Side-chain recognition between a minibinder and a bacterial MPN domain-containing protein

This site on a bacterial MPN domain-containing protein poses a mixed chemical problem. Its helices display aliphatic side chains beside charged ones, and its loops expose polar backbone. A binder must cover the nonpolar surface while compensating the polar groups for the water they lose.

Target sequence: MFYQLFNKEQQAVIFEAAAIIEAKAKTTAALTDPFTAAKLCETKLVTYAHEVFAVALLDSQNRLIEFVELFSGTINAASVYPREVIKLVLAHNAAAVIFTHNHPSGIAEPSEADKHITTKLSAALRLIDVKVLDHIVVGTEGHTSFAQRGLI

Starting minibinder, 91 residues: GYGNARLSPEELRRGQRRRRALRRYGLVRIYSELAAALRDGDATQAELDDIERRIDEAEAAAAPDLDPEFLAGFIGILRSLLAEAYEQLNQ

The two are predicted to dock like this:
């Protein structure tokens, strides 16, 4: 049984906010501001009742190419594959990425699995000269930035 | 902002050139084919043999245009995926 965290009117407001942030991010380096990046990730993921792992792909001027949801379901090393992330990054010719995922429990604290997969993906992307700027964990009451916590 | 995580203009230009070269010499396409083969589990011996030949040809063609350590690293990734795909075939 899935809980609906937001009614349809609330979801519409959230999606409109996401679209506004996304539009600005595609023409400016807005996502290099951790607050703006967190707001995009929150508006994109907070309505999901299950775990979703996603990637914001950035060009060489740190403008958003695309926000891509890669996986839905339990997030761990067996479900998030470095080769699929590399495939995505190469296909879009991204120069940098921001990772994000939500915790349906509402608690935005990174797990040990979250830290492990972030390290693994960062090492893989370094091989093709792609920078990981942050990993943002989304809860219902806030977010945690790996970069601000010194985890990245 | 993410000040201490910013890439210099020089680093950005180098990365762009390297990734463009990977695309130009078909190495990105080979990567995508190997990733699909591993996901789908339906590659044939002939398809994997063709990919192996194409890796060798692309490596030789790209060598003058890419840093040797960078190219060797990416070719290593491709060969590791190919080995995994051959192992699936033998399952």
């Amino acid at each position: 049984m899935f809980y609906q965290l937001f009614n349809k009117e609330q979801q519409a407001v959230i999606f409109e906010a996401a679209a506004i942030i996304e539009a600005k991010a595609k023409t400016t380096a807005a996502l290099t501001d951790p607050f703006t990046a967190a707001k995009l990730c929150e508006t994109k993921l907070v309505t999901y009742a299950h775990e979703v792992f996603a990637v914001a792909l950035l060009d060489s001027q740190n403008r958003l190419i695309e926000f891509v949801e890669l996986f839905s379901g339990t997030i761990n090393a067996a479900s998030v594959y470095p080769r699929e992330v590399i495939k995505l990054v190469l296909a879009h010719n991204a120069a940098a990425v921001i990772f994000t995922h939500n915790h349906p429990s509402g608690i935005a604290e990174p797990s040990e699995a979250d830290k492990h997969i972030t390290t693994k993906l960062s090492a893989a992307l370094r091989l093709i000269d792609v920078k990981v700027l942050d990993h943002i964990v989304v809860g219902t009451e806030g977010h945690t930035s790996f970069a601000q916590r010194g985890l990245i | 902002g993410y000040g201490n995580a910013r890439l210099s203009p020089e680093e950005l230009r180098r990365g762009q050139r390297r990734r463009r070269a990977l695309r130009r010499y078909g190495l990105v396409r080979i990567y995508s084919e190997l990733a699909a083969a591993l996901r789908d589990g339906d590659a044939t011996q002939a398809e994997l043999d063709d990919i192996e030949r194409r890796i060798d040809e692309a490596e030789a063609a790209a060598a003058p245009d890419l840093d040797p350590e960078f190219l060797a690293g990416f070719i290593g990734i491709l060969r590791s995926l190919l080995a995994e795909a051959y192992e699936q075939l033998n399952q």

All structures and binding effects here are computed rather than measured, and may be mistaken. Each candidate makes one substitution in the binder and is compared with the current lead, initially the starting design.

1. A35M, in helix 2, has a strongly negative predicted effect. Alanine only grazes target E84 and K87, and with methionine the binder cannot be placed reliably. There may be too little room for the longer side chain.

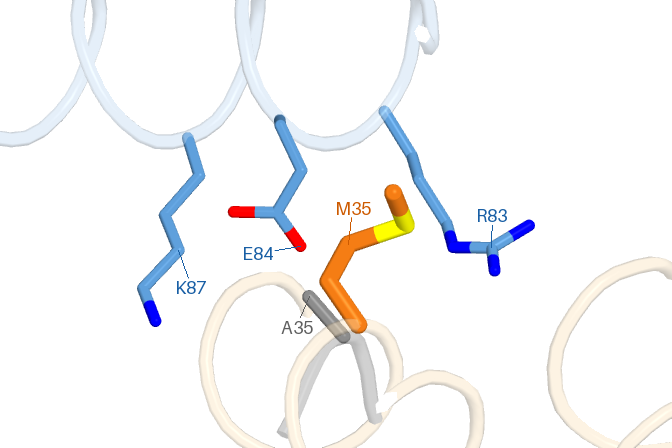
A35M overlaid on the earlier pose, with the old side chain gray, the new one orange and target R83, E84 and K87 blue. Dashes in these pictures mark polar contacts in a single prediction; some don't hold up in repeat predictions, and the text doesn't count them.

2. Y31Q, also in helix 2, is computed to be highly unfavorable. Tyrosine lies against target R83, I86 and K87 and hydrogen-bonds to the R83 backbone. Glutamine leaves the binding geometry uncertain, suggesting that a flexible amide cannot replace the broad ring.

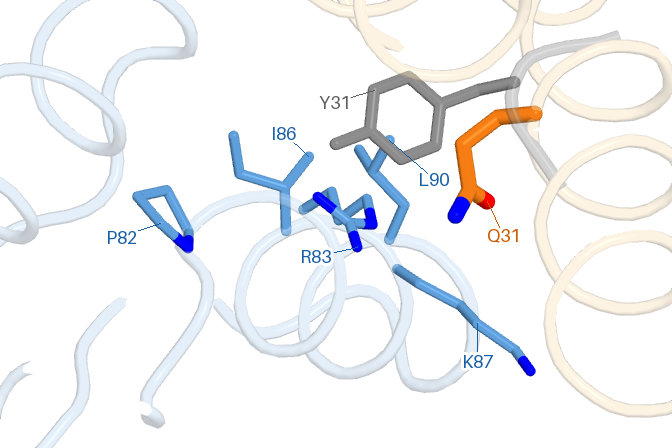
Y31Q with target P82, R83, I86, K87 and L90.

3. With R19F, in helix 1, the modelled interaction gets much weaker. Arginine donates hydrogen bonds to the backbone of target A94, I128 and D129 and touches A95 and V130. Phenylalanine yields no dependable pose, plausibly because its side chain offers bulk without donors.

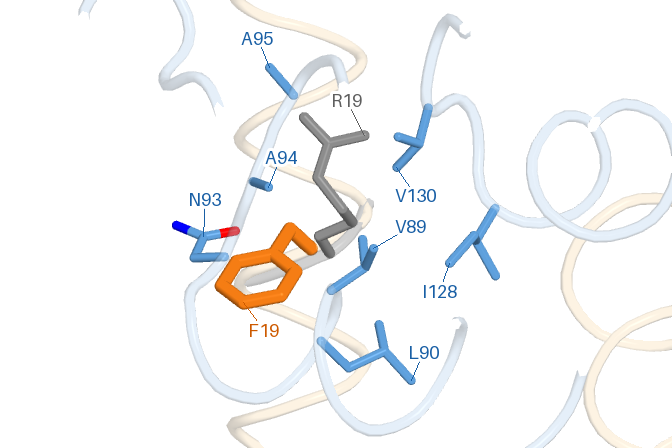
R19F overlaid on the earlier pose, with target V89, L90, N93, A94, A95, I128 and V130.

4. The predicted effect of R19V is strongly negative. No well-defined complex emerges, and a short, branched hydrocarbon could not reproduce arginine's bonds to the target backbone.

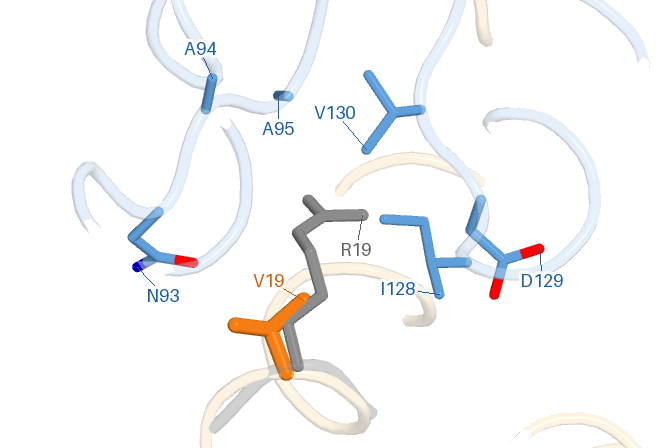
R19V overlaid on the earlier pose, with target N93, A94, A95, I128, D129 and V130.

5. Y31F leaves the modelled interaction about the same and is not retained. Phenylalanine keeps the contacts with target R83, I86 and K87 while giving up the hydrogen bond. The ring therefore appears to matter more than the hydroxyl.

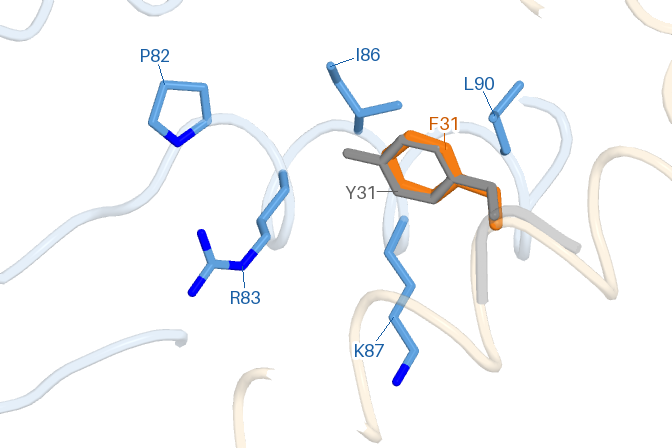
Y31F with target P82, R83, I86, K87 and L90.

6. Y31L is computed to be unfavorable. Tyrosine's fit against the target helix gives way to an uncertain placement. Hydrophobicity alone seems insufficient, perhaps because leucine lacks a flat face.

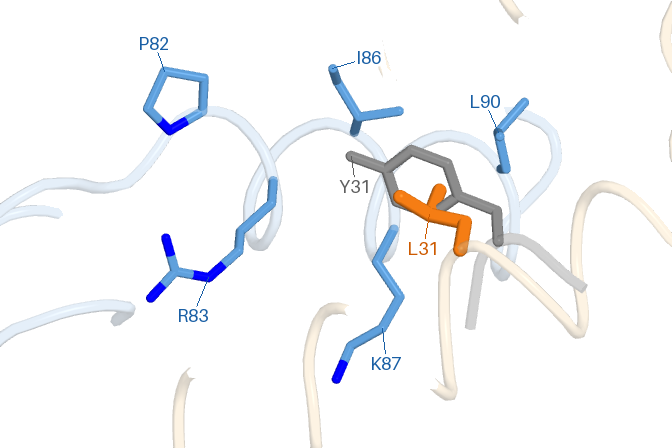
Y31L with target P82, R83, I86, K87 and L90.

7. F70H, in helix 4, makes the modelled interaction much weaker. Phenylalanine rests on target I128, whereas the histidine candidate has no reliable pose. A more polar ring may be a poor partner for this aliphatic surface.

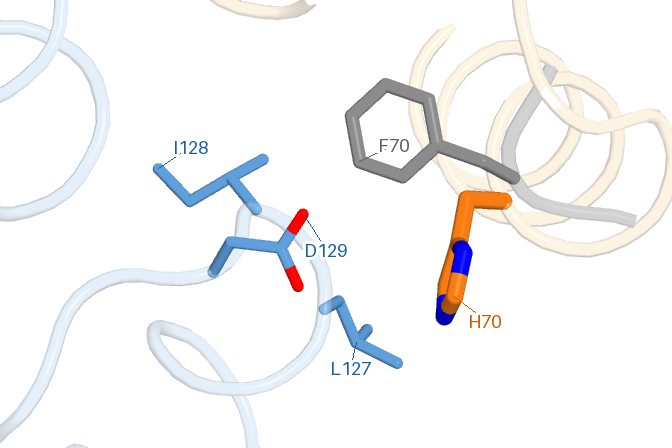
F70H overlaid on the earlier pose, with target L127, I128 and D129.

8. For R19G, the predicted effect is strongly negative. Glycine removes the side chain that bonds to the target backbone, and the binder's position becomes unclear. It may also loosen helix 1, but the loss of the guanidinium group is common to all the replacements so far.

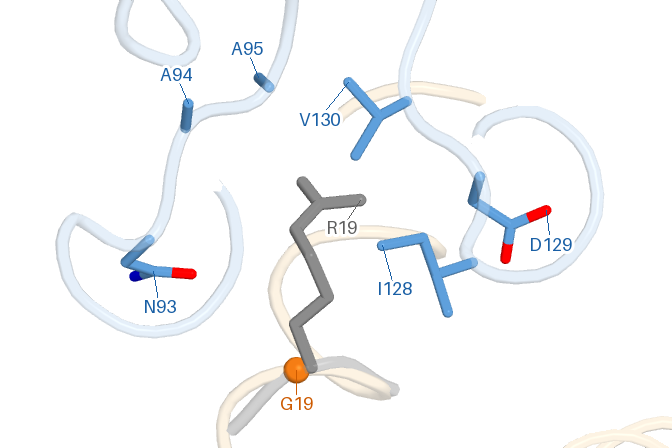
R19G overlaid on the earlier pose, with target N93, A94, A95, I128, D129 and V130.

9. A36D, in helix 2, is computed to be highly favorable, and this candidate becomes the current lead. Alanine has no persistent partner, but aspartate forms a salt bridge with target K87. The carboxylate may also offset repulsion between that lysine and binder R39. The gain comes even though binder F70 loses contact with target I128.

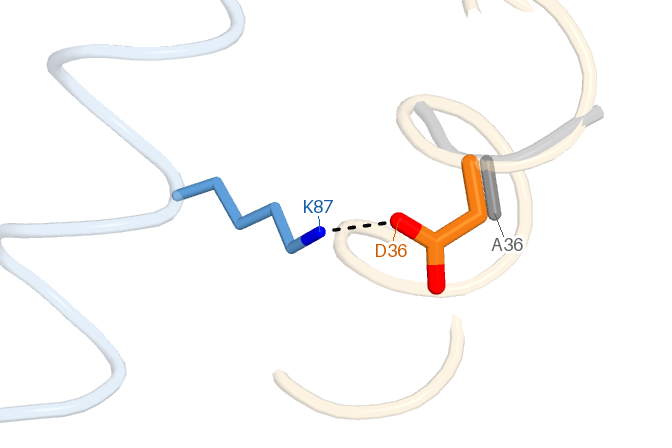
A36D with target K87.

10. With Y31H, the modelled interaction gets stronger, so the current lead now carries H31 alongside D36. Histidine keeps the contacts with target R83, I86 and K87, without tyrosine's backbone hydrogen bond or its contact with L90. Elsewhere, binder A35 meets target R83 and binder F70 regains target I128, while binder R14 loses a salt bridge to target D129 and binder Q16 loses contact with target S60. The smaller ring may let the helices settle differently, though these exchanges do not identify a single cause.

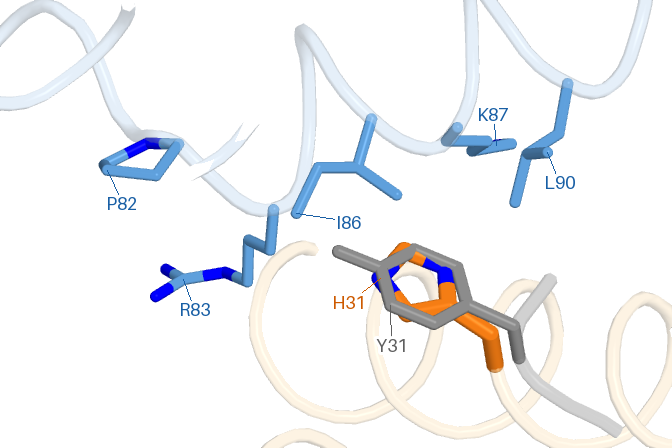
Y31H with target P82, R83, I86, K87 and L90.

11. N4A, in the N-terminal loop, has an essentially neutral predicted effect and is not carried forward. Neither asparagine nor alanine engages the target consistently, so the amide probably contributes little.

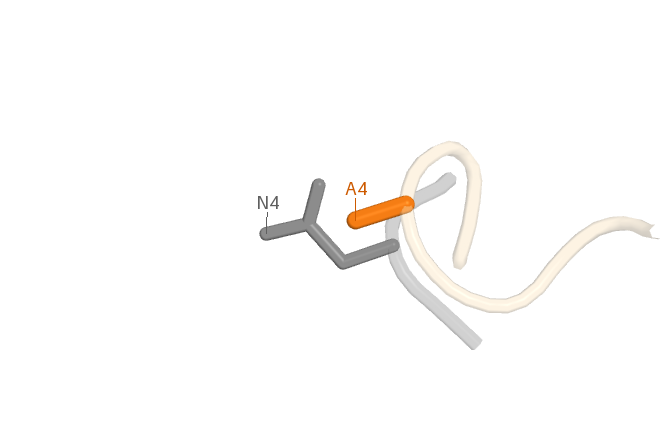
N4A, with no target residue near enough to draw.

12. H31Q is computed to be highly unfavorable. Glutamine touches target L90 and I128 in place of R83, I86 and K87. Binder R19 also loses its hydrogen bond to the target D129 backbone and its contact with target V130. A ring at position 31 may thus help align the wider interface.

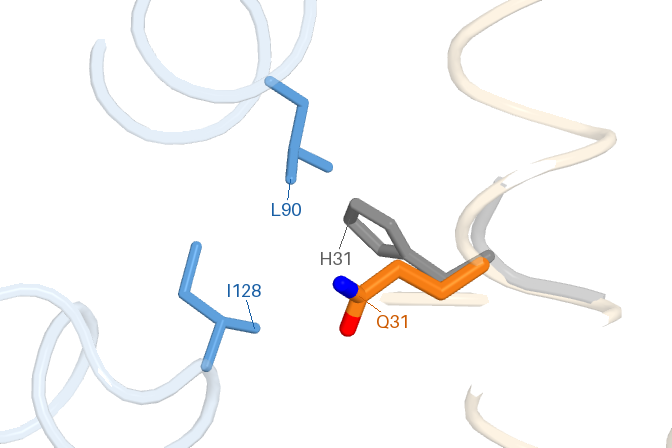
H31Q with target L90 and I128, the earlier binder overlaid on the new pose.

13. After A5Q, in the N-terminal loop, the modelled interaction is little changed, and the current lead keeps alanine. Contact shifts from target L133 to K131, apparently an even trade.

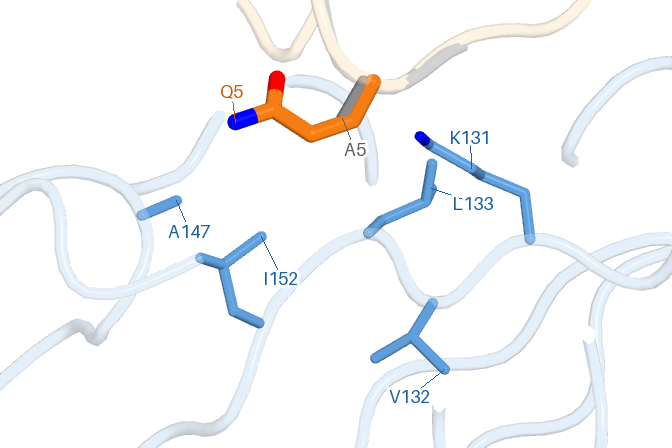
A5Q with target K131, V132, L133, A147 and I152.

14. R19V, now in the presence of binder H31 and D36, has a strongly negative predicted effect. Valine preserves contact with target L90 but loses V130 and the backbone hydrogen bonds to I128 and D129. The gains in helix 2 evidently do not make these polar interactions dispensable.

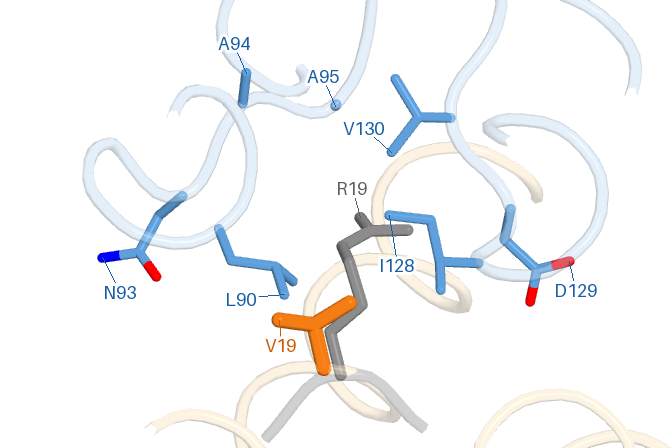
R19V with target L90, N93, A94, A95, I128, D129 and V130.

15. V28F, in helix 2, makes the modelled interaction much weaker. Valine sits against target L90. Phenylalanine reaches both L90 and A91, and binder R14 recovers its salt bridge to target D129. These added contacts do not explain the result, although crowding is possible.

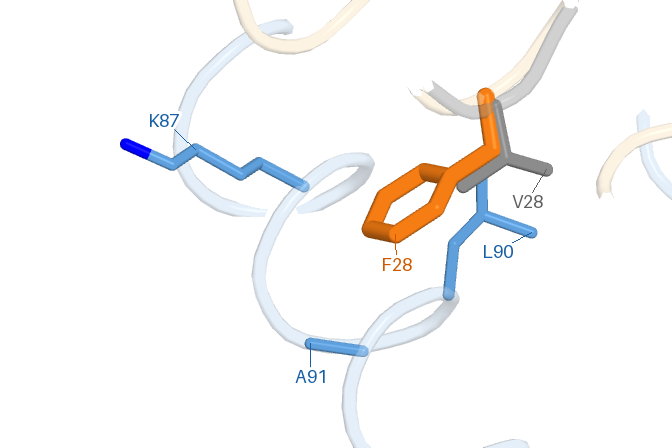
V28F with target K87, L90 and A91.

16. L22F, in helix 1, is computed to be unfavorable. Phenylalanine presses against target I128, which leucine only brushes. Binder N4 gains a backbone hydrogen bond to target K131, and binder A5 gains one to target N62 along with a contact to target T32. However, binder R19 loses its contact with target L90 and its bonds to the backbone of target I128 and D129. The ring may displace the arginine, at a cost the new contacts do not repay.

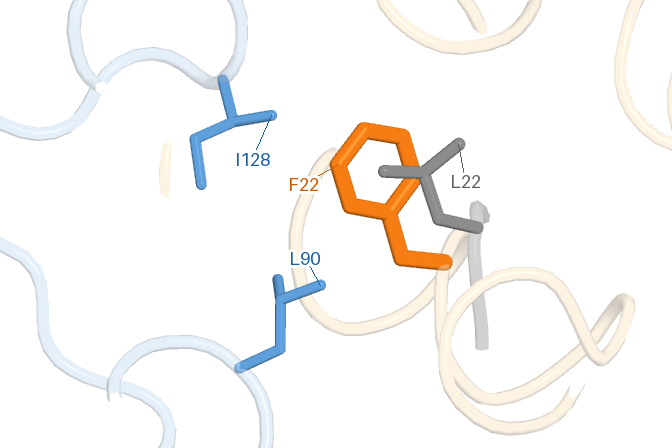
L22F with target L90 and I128.

The best design of the series combines Y31H and A36D. Its predicted binding is much more favorable than that of the start, and its interface is modelled with confidence.

Final sequence: GYGNARLSPEELRRGQRRRRALRRYGLVRIHSELADALRDGDATQAELDDIERRIDEAEAAAAPDLDPEFLAGFIGILRSLLAEAYEQLNQ

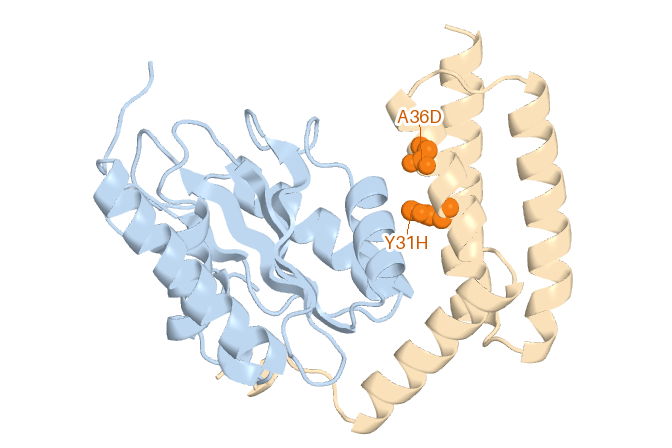
The final complex, with the target pale blue, the binder pale orange and the substituted side chains H31 and D36 as orange spheres.

The predictions favor an acidic side chain at binder position 36, opposite target K87, and an arginine at 19 to donate hydrogen bonds to the backbone of target I128 and D129. At 31 they favor a flat ring against target R83, I86 and K87. Histidine ranks above tyrosine there, while phenylalanine matches tyrosine in the starting design.

Nonpolar coverage of target L90, L127 and I128 comes from binder V28, F70, F74 and I77. Binder Y2 lies against target T32, P34, L133, D134 and A147, binder R23 hydrogen-bonds to target L90 and N93, and binder R18 and E84 pair with target D129 and R83, respectively. Of these binder positions only 28 and 70 are varied, so the importance of the others is inferred from contacts alone.

Binder positions 4 and 5 tolerate the substitutions tried. The predictions disfavor extra bulk at 22, 28 and 35, a polar ring at 70, loss of the ring at 31, and changes that separate binder R19 from the target backbone, even when they add contacts elsewhere.